# Editing a minibinder against a minor tail protein

The starting design is a helical minibinder of 79 residues that sits against strands and loops of its target, a minor tail protein (possibly a single domain of it). All structures and outcomes here are computed predictions, plausible but untested by experiment.

Target sequence: MTFEQAQFGFIKAKDADGSDVWFKPLNLSMHEVETGIELSFAGPYTLTVQGTVEEYLEFLDPTPADEE

Starting design: SFIKRMVETRDLTVSELIDILYEVADMIVYYSSYKAEEVRELVEEIRAEAPPDSPKAIAQLKGNIYQAVEELEELRAAN

Here is the predicted structure of the unmutated complex.
Amino acid sequence: MTFEQAQFGFIKAKDADGSDVWFKPLNLSMHEVETGIELSFAGPYTLTVQGTVEEYLEFLDPTPADEE
Amino acid sequence: SFIKRMVETRDLTVSELIDILYEVADMIVYYSSYKAEEVRELVEEIRAEAPPDSPKAIAQLKGNIYQAVEELEELRAAN
Repeated sequence: MTFEQAQFGFIKAKDADGSDVWFKPLNLSMHEVETGIELSFAGPYTLTVQGTVEEYLEFLDPTPADEE
Repeated sequence: SFIKRMVETRDLTVSELIDILYEVADMIVYYSSYKAEEVRELVEEIRAEAPPDSPKAIAQLKGNIYQAVEELEELRAAN
């Protein structure tokens, strides 16, 4: 619910205000803040999305259901 | 790349940024197996959530374009 796969490798999430936002998982760094995760990208640009770092990392690389 | 520099250095509106995102995504379709209708659906979802003249929406769209350009560059290098 926190993170959703969109087209072209974009991730759909909610920002701190609850609005839909899209981003690719190319953040250079991240850290938890009071309202979620602050993602830092090249550009530079930052985006704060709801969720925890654990939720985000699990979404990016969940345990494989099958081998491969 | 030219697109990244233009986006970083120009005062573009939300509408112009969405047009650029469309153009980059369409180029990705050319080099990949993505379908044009999927590009349209994604960009229309982003447009629906991007309030006009919002600095937050502008910054987010610039980030989206930047990341799409990086994917395009990877696809071109693979060909």

Binder I28 on helix 2 and Y34, V39 and L42 on helix 3 gather around target F8. L42 also reaches target F10, while binder E45, I46 and E49 lie against target W22. Helix 4 contributes polar contacts: K56 pairs with target D15 and D17, and Q67 and E71 engage the backbone and side chain of target K24, respectively.

Each trial edits the parent, meaning the best design so far.

## Trial 1: V39A and E49S

With V39A and E49S, predicted affinity is higher than for the starting design. On helix 3, the smaller A39 still touches target F8. S49 keeps the contact with target W22 and removes a negative charge beside target D20, while binder Q60 loses touch with target L47. Relief of charge repulsion is a plausible cause, though neither edit is tested alone. Both carry forward.

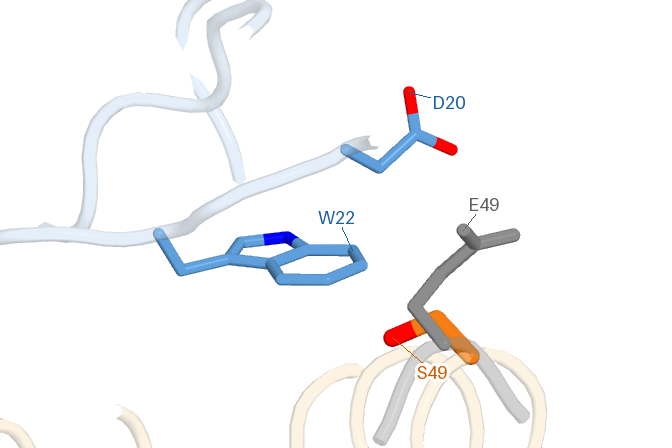
E49S near target D20 and W22, with the old side chain in gray, the new one in orange and target residues in blue. These views use one predicted model apiece and draw its polar contacts as dashes; the description keeps to bonds found in a majority of the models.

## Trial 2: Y34V

Y34V leaves predicted affinity about the same. The helix 3 tyrosine rests against target F8, whereas valine makes no lasting contact with the target. This suggests that the ring is dispensable, perhaps because other binder residues also cover F8. The parent is kept.

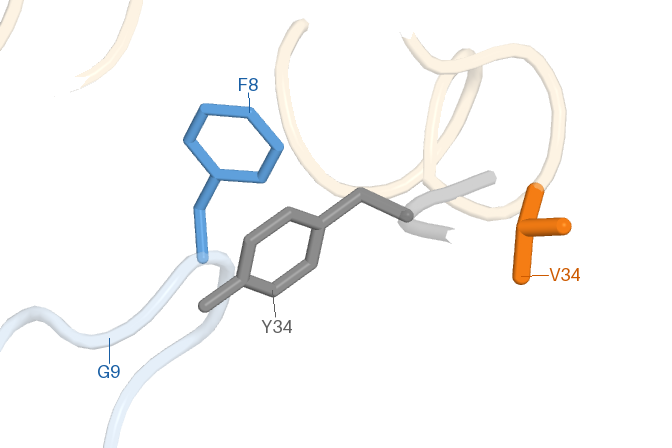
Y34V beside target F8 and G9.

## Trial 3: M27E and E71I

Together, M27E and E71I give much lower predicted affinity. The variant cannot be placed reliably on the target. In the parent, M27 on helix 2 has no stable target contact, while E71 on helix 4 forms a salt bridge with target K24 that isoleucine cannot make. Losing that pair may matter, as may a new charge on helix 2. Neither edit is retained.

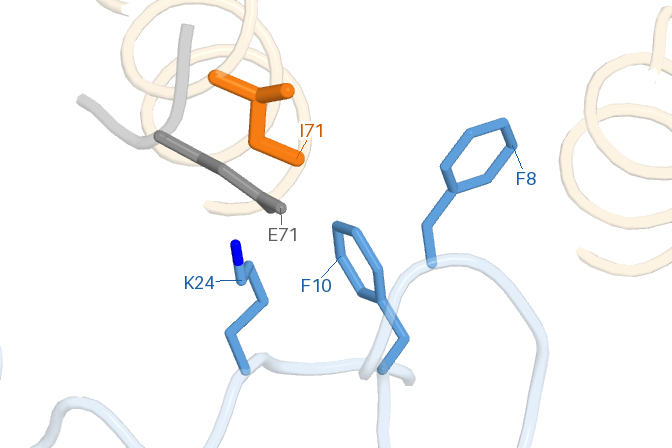
E71I with target F8, F10 and K24.

## Trial 4: Y34M and E38K

Y34M and E38K lower predicted affinity. In the parent, these helix 3 positions touch target F8 and Q7, respectively, but how the variant sits is uncertain. Since valine is tolerated at position 34, the charge reversal at 38 is the likelier cause, although this trial cannot separate the two. The parent stands.

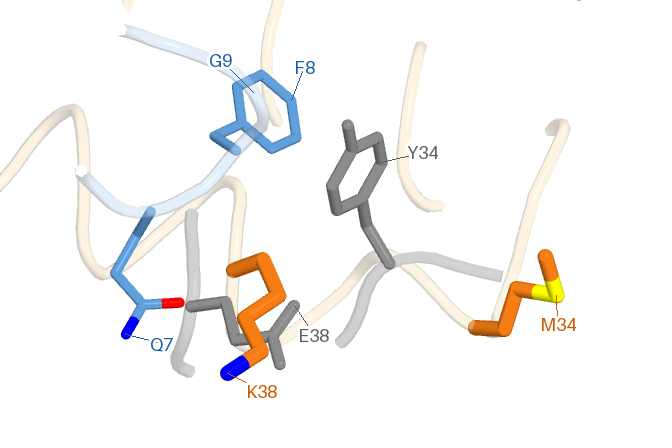
Y34M and E38K, overlaid on the parent's pose, near target Q7, F8 and G9.

## Trial 5: I28V and Q60I

For I28V with Q60I, predicted affinity is far lower, and no dependable binding arrangement emerges. Valine shortens a helix 2 side chain that meets target F8. On helix 4, Q60 lies against target V21 and hydrogen-bonds to the backbone of target W22, which an isoleucine side chain cannot do. Either change could be responsible, and both are dropped.

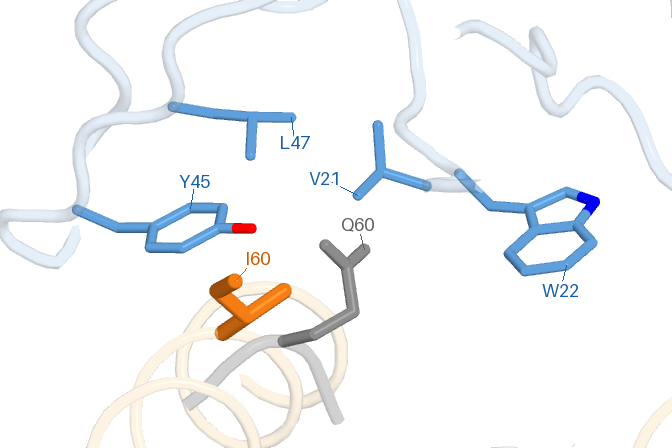
Q60I, superimposed on the parent's pose, with target V21, W22, Y45 and L47.

## Trial 6: K56S

The single edit K56S makes predicted affinity much lower. The parent's helix 4 lysine forms salt bridges with target D15 and D17 and a hydrogen bond with target S19. With serine, the binder has no convincing placement. A short, neutral side chain probably cannot replace a long, positive one at this acidic patch, so K56 stays.

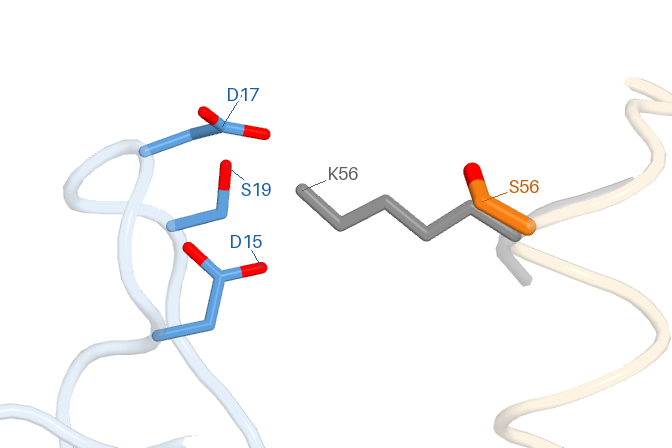
K56S, laid over the parent's pose, near target D15, D17 and S19.

## Trial 7: D26E

After D26E, predicted affinity is essentially unchanged. The edit lengthens a helix 2 side chain while preserving its charge, and neither version keeps up a contact with the target, which fits the outcome. It is not carried forward.

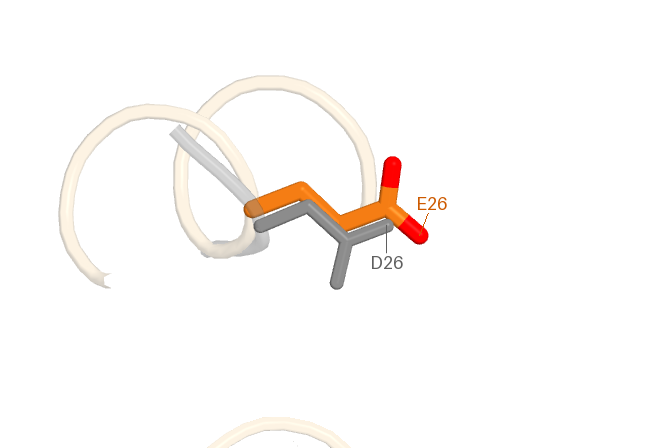
D26E on the binder, with no target residue near enough to draw.

## Trial 8: L42I

L42I yields higher predicted affinity. Leucine at this helix 3 position touches target Q7, F8, F10 and W22. Isoleucine keeps only F8 and F10, while neighbouring binder E41 gains a hydrogen bond to target Q7. Branching closer to the backbone may fit this parent better, but the contacts alone do not clearly explain the gain. This variant becomes the parent.

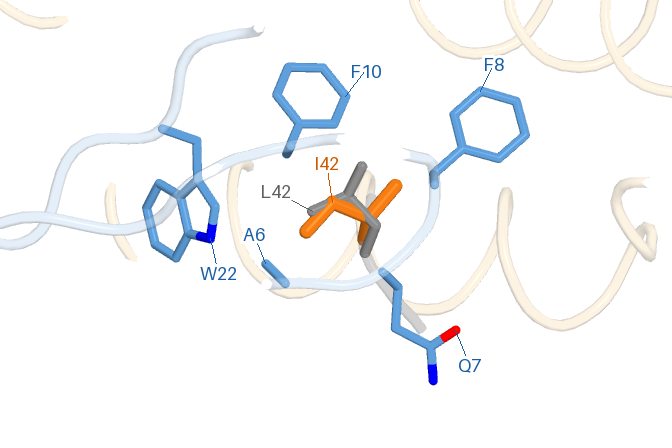
L42I among target A6, Q7, F8, F10 and W22.

## Trial 9: I42V

With I42V, predicted affinity holds about level. Valine preserves the contacts with target F8 and F10 and also touches target Q7. It is hydrophobic and branched like isoleucine, so the site appears to tolerate a slightly smaller side chain of similar shape. The parent keeps I42.

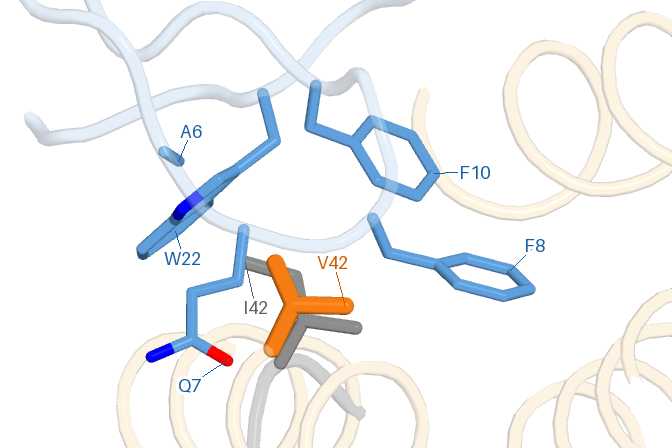
I42V facing target A6, Q7, F8, F10 and W22.

## Trial 10: K62I and E70Y

The pair K62I and E70Y has lower predicted affinity than the parent. Both edits replace charged residues on helix 4 without adding real hydrophobic packing. Position 62 has no persistent target contact before or after. E70 grazes target L26 and A42, and Y70 grazes only L26. Elsewhere, binder E41 loses its hydrogen bond to target Q7, and binder Y66 leaves target A42. These indirect losses may contribute, and the pair is discarded.

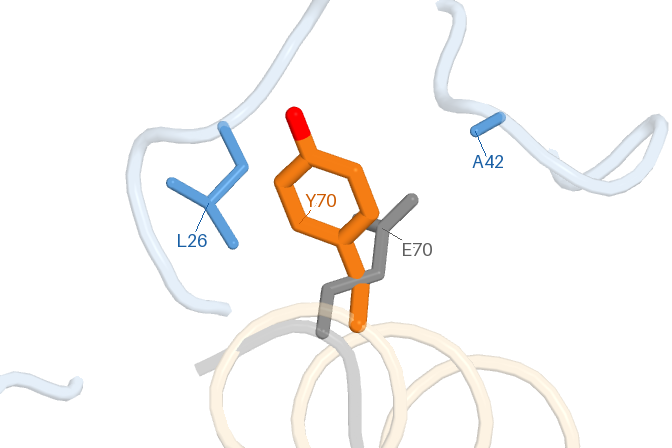
E70Y near target L26 and A42.

## Trial 11: Y34E, Q60N and G63L

Combining Y34E, Q60N and G63L gives much higher predicted affinity. G63 on helix 4 only brushes target Y45, whereas leucine nestles against target F41, Y45 and L47. N60 retains glutamine's contact with target V21 and its hydrogen bond to the backbone of target W22.

Contacts around target F8 also shift: binder positions 25, 29 and 34 lose it, while E38 and E71 gain it. Binder E41 no longer bonds to target Q7. Covering a hydrophobic patch with L63 is an appealing explanation, but no variant isolates that edit. All three carry forward.

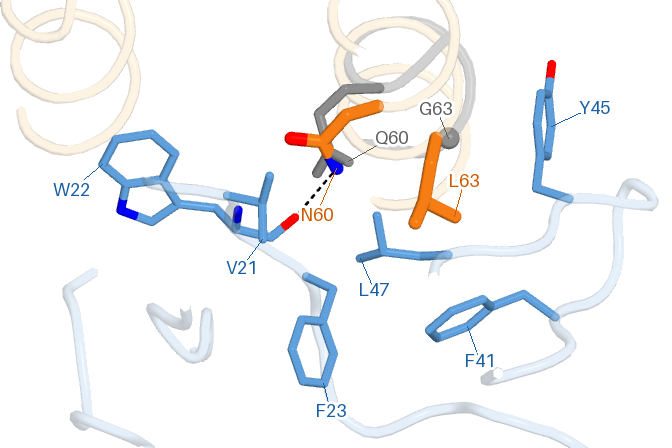
Q60N and G63L with target V21, W22, F23, F41, Y45 and L47.

## Trial 12: I28Y, E45N and A68E

With I28Y, E45N and A68E, predicted affinity is far lower than the new parent's. The bulkier Y28 still meets target F8. Position 45 trades a hydrogen bond to target W22 for one to target Q7. On helix 4, A68 only skims target F8, while E68 presses against target F10. Crowding, a charge against a nonpolar ring or the exchanged bond could each be costly. None of the edits is kept.

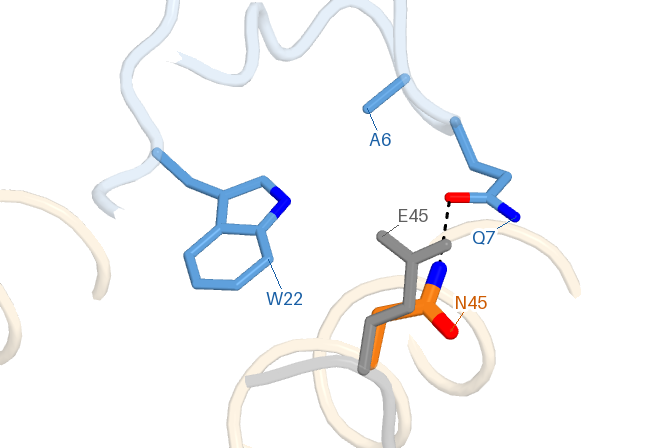
E45N beside target A6, Q7 and W22.

## Trial 13: E41I, Y66H and E70R

E41I, Y66H and E70R make little difference to predicted affinity. I41 sits more firmly against target Q7 than glutamate does, and R70 gains contact with target L26. H66 stays on target Y45 and hydrogen-bonds to it, but gives up tyrosine's contacts with target A42 and G43. Binder N60 also loses its hold on target V21 and W22. Gains and losses may cancel, and the parent remains.

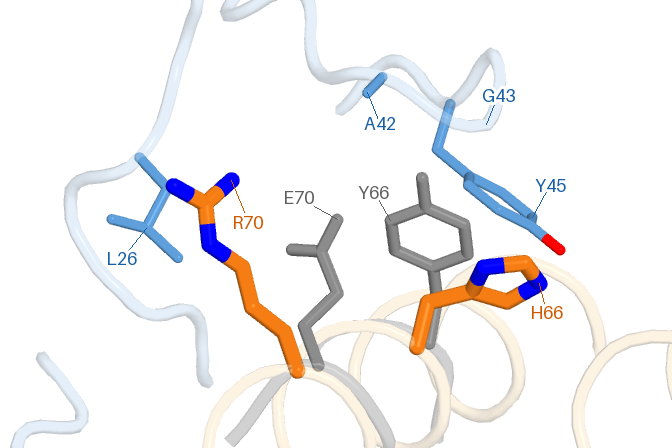
Y66H and E70R near target L26, A42, G43 and Y45.

## Trial 14: E38W, K56R and L63V

The edits E38W, K56R and L63V result in much lower predicted affinity, with no trustworthy model of the complex. Each alters a contact in the parent. Tryptophan adds bulk where E38 meets target Q7 and F8, arginine reshapes the positive group paired with target D17, and valine has less reach toward target F41, Y45 and L47. Their effects cannot be separated, and all are set aside.

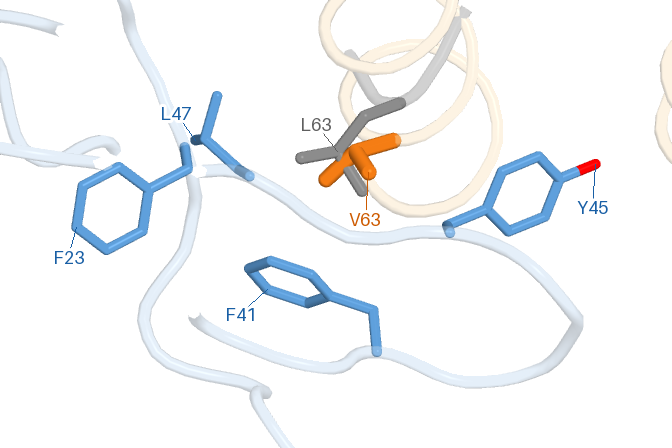
L63V with target F23, F41, Y45 and L47.

## Trial 15: I28L, E38D and Q67L

When I28L, E38D and Q67L are combined, predicted affinity is lower. L28 and D38 both stay on target F8, but position 38 loses target Q7. L67 adds contacts with target F23, L26 and F41 while forfeiting glutamine's hydrogen bond to the backbone of target K24. At target W22, binder E45 gains packing and binder N64 loses its bond to the backbone. The added packing may not repay the lost hydrogen bonds. The parent is retained.

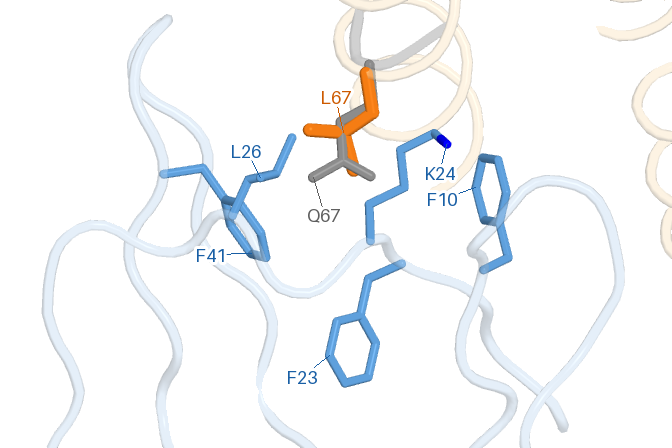
Q67L among target F10, F23, K24, L26 and F41.

## Trial 16: S33E, K35D and I42L

S33E, K35D and I42L leave predicted affinity comparable to the parent's. On helix 3, position 33 still has no regular target contact, and position 35 still just grazes target F8. L42 touches target F8, F10 and W22, as I42 does in this parent. Binder E45 gains a salt bridge with target K12 and packing against target W22. Isoleucine's earlier advantage may depend on its surroundings or be offset here. The edits are not adopted.

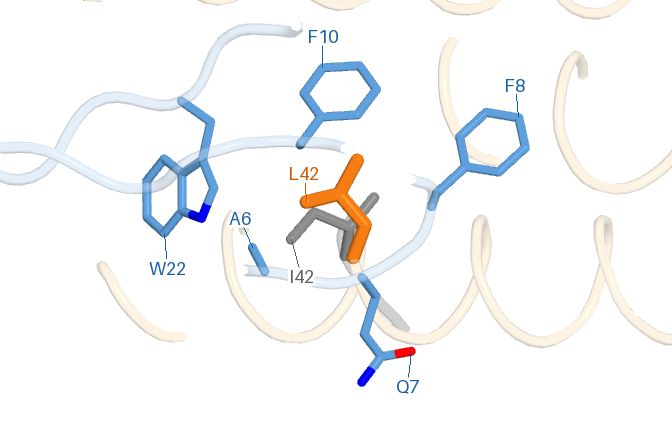
I42L beside target A6, Q7, F8, F10 and W22.

## The resulting design and the target's preferences

The best design overall comes from trial 11 and carries Y34E, V39A, L42I, E49S, Q60N and G63L. Its predicted affinity is much higher than the starting design's, and its interface is modelled with confidence.

Final design: SFIKRMVETRDLTVSELIDILYEVADMIVYYSSEKAEEAREIVEEIRASAPPDSPKAIANLKLNIYQAVEELEELRAAN

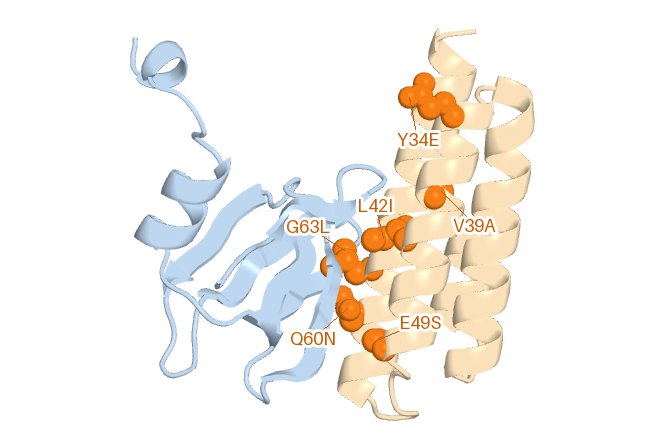
The whole final complex, with the target in pale blue, the binder in pale orange and side chains that differ from the start as orange spheres.

The predictions favor compact hydrophobic side chains around target F8 and F10, supplied by binder I28, A39 and isoleucine or valine at 42. They also favor a design with leucine at 63 over target F41, Y45 and L47, and a small neutral residue at 49 near target D20, though both arrive with other edits.

Among polar contacts, lysine at binder position 56, facing target D17, has the clearest support. The favored design also has glutamate at 71 for target K24, glutamate at 45 for target W22, and amide side chains at 60, 64 and 67 that hydrogen-bond to the target backbone.

The predictions argue against a short, neutral residue at binder position 56. More tentatively, since the evidence comes from combined edits, they disfavor hydrophobic replacements at 60, 67 and 71, replacing E38, and adding bulk at 28 or charge at 68 beside the target's aromatic rings.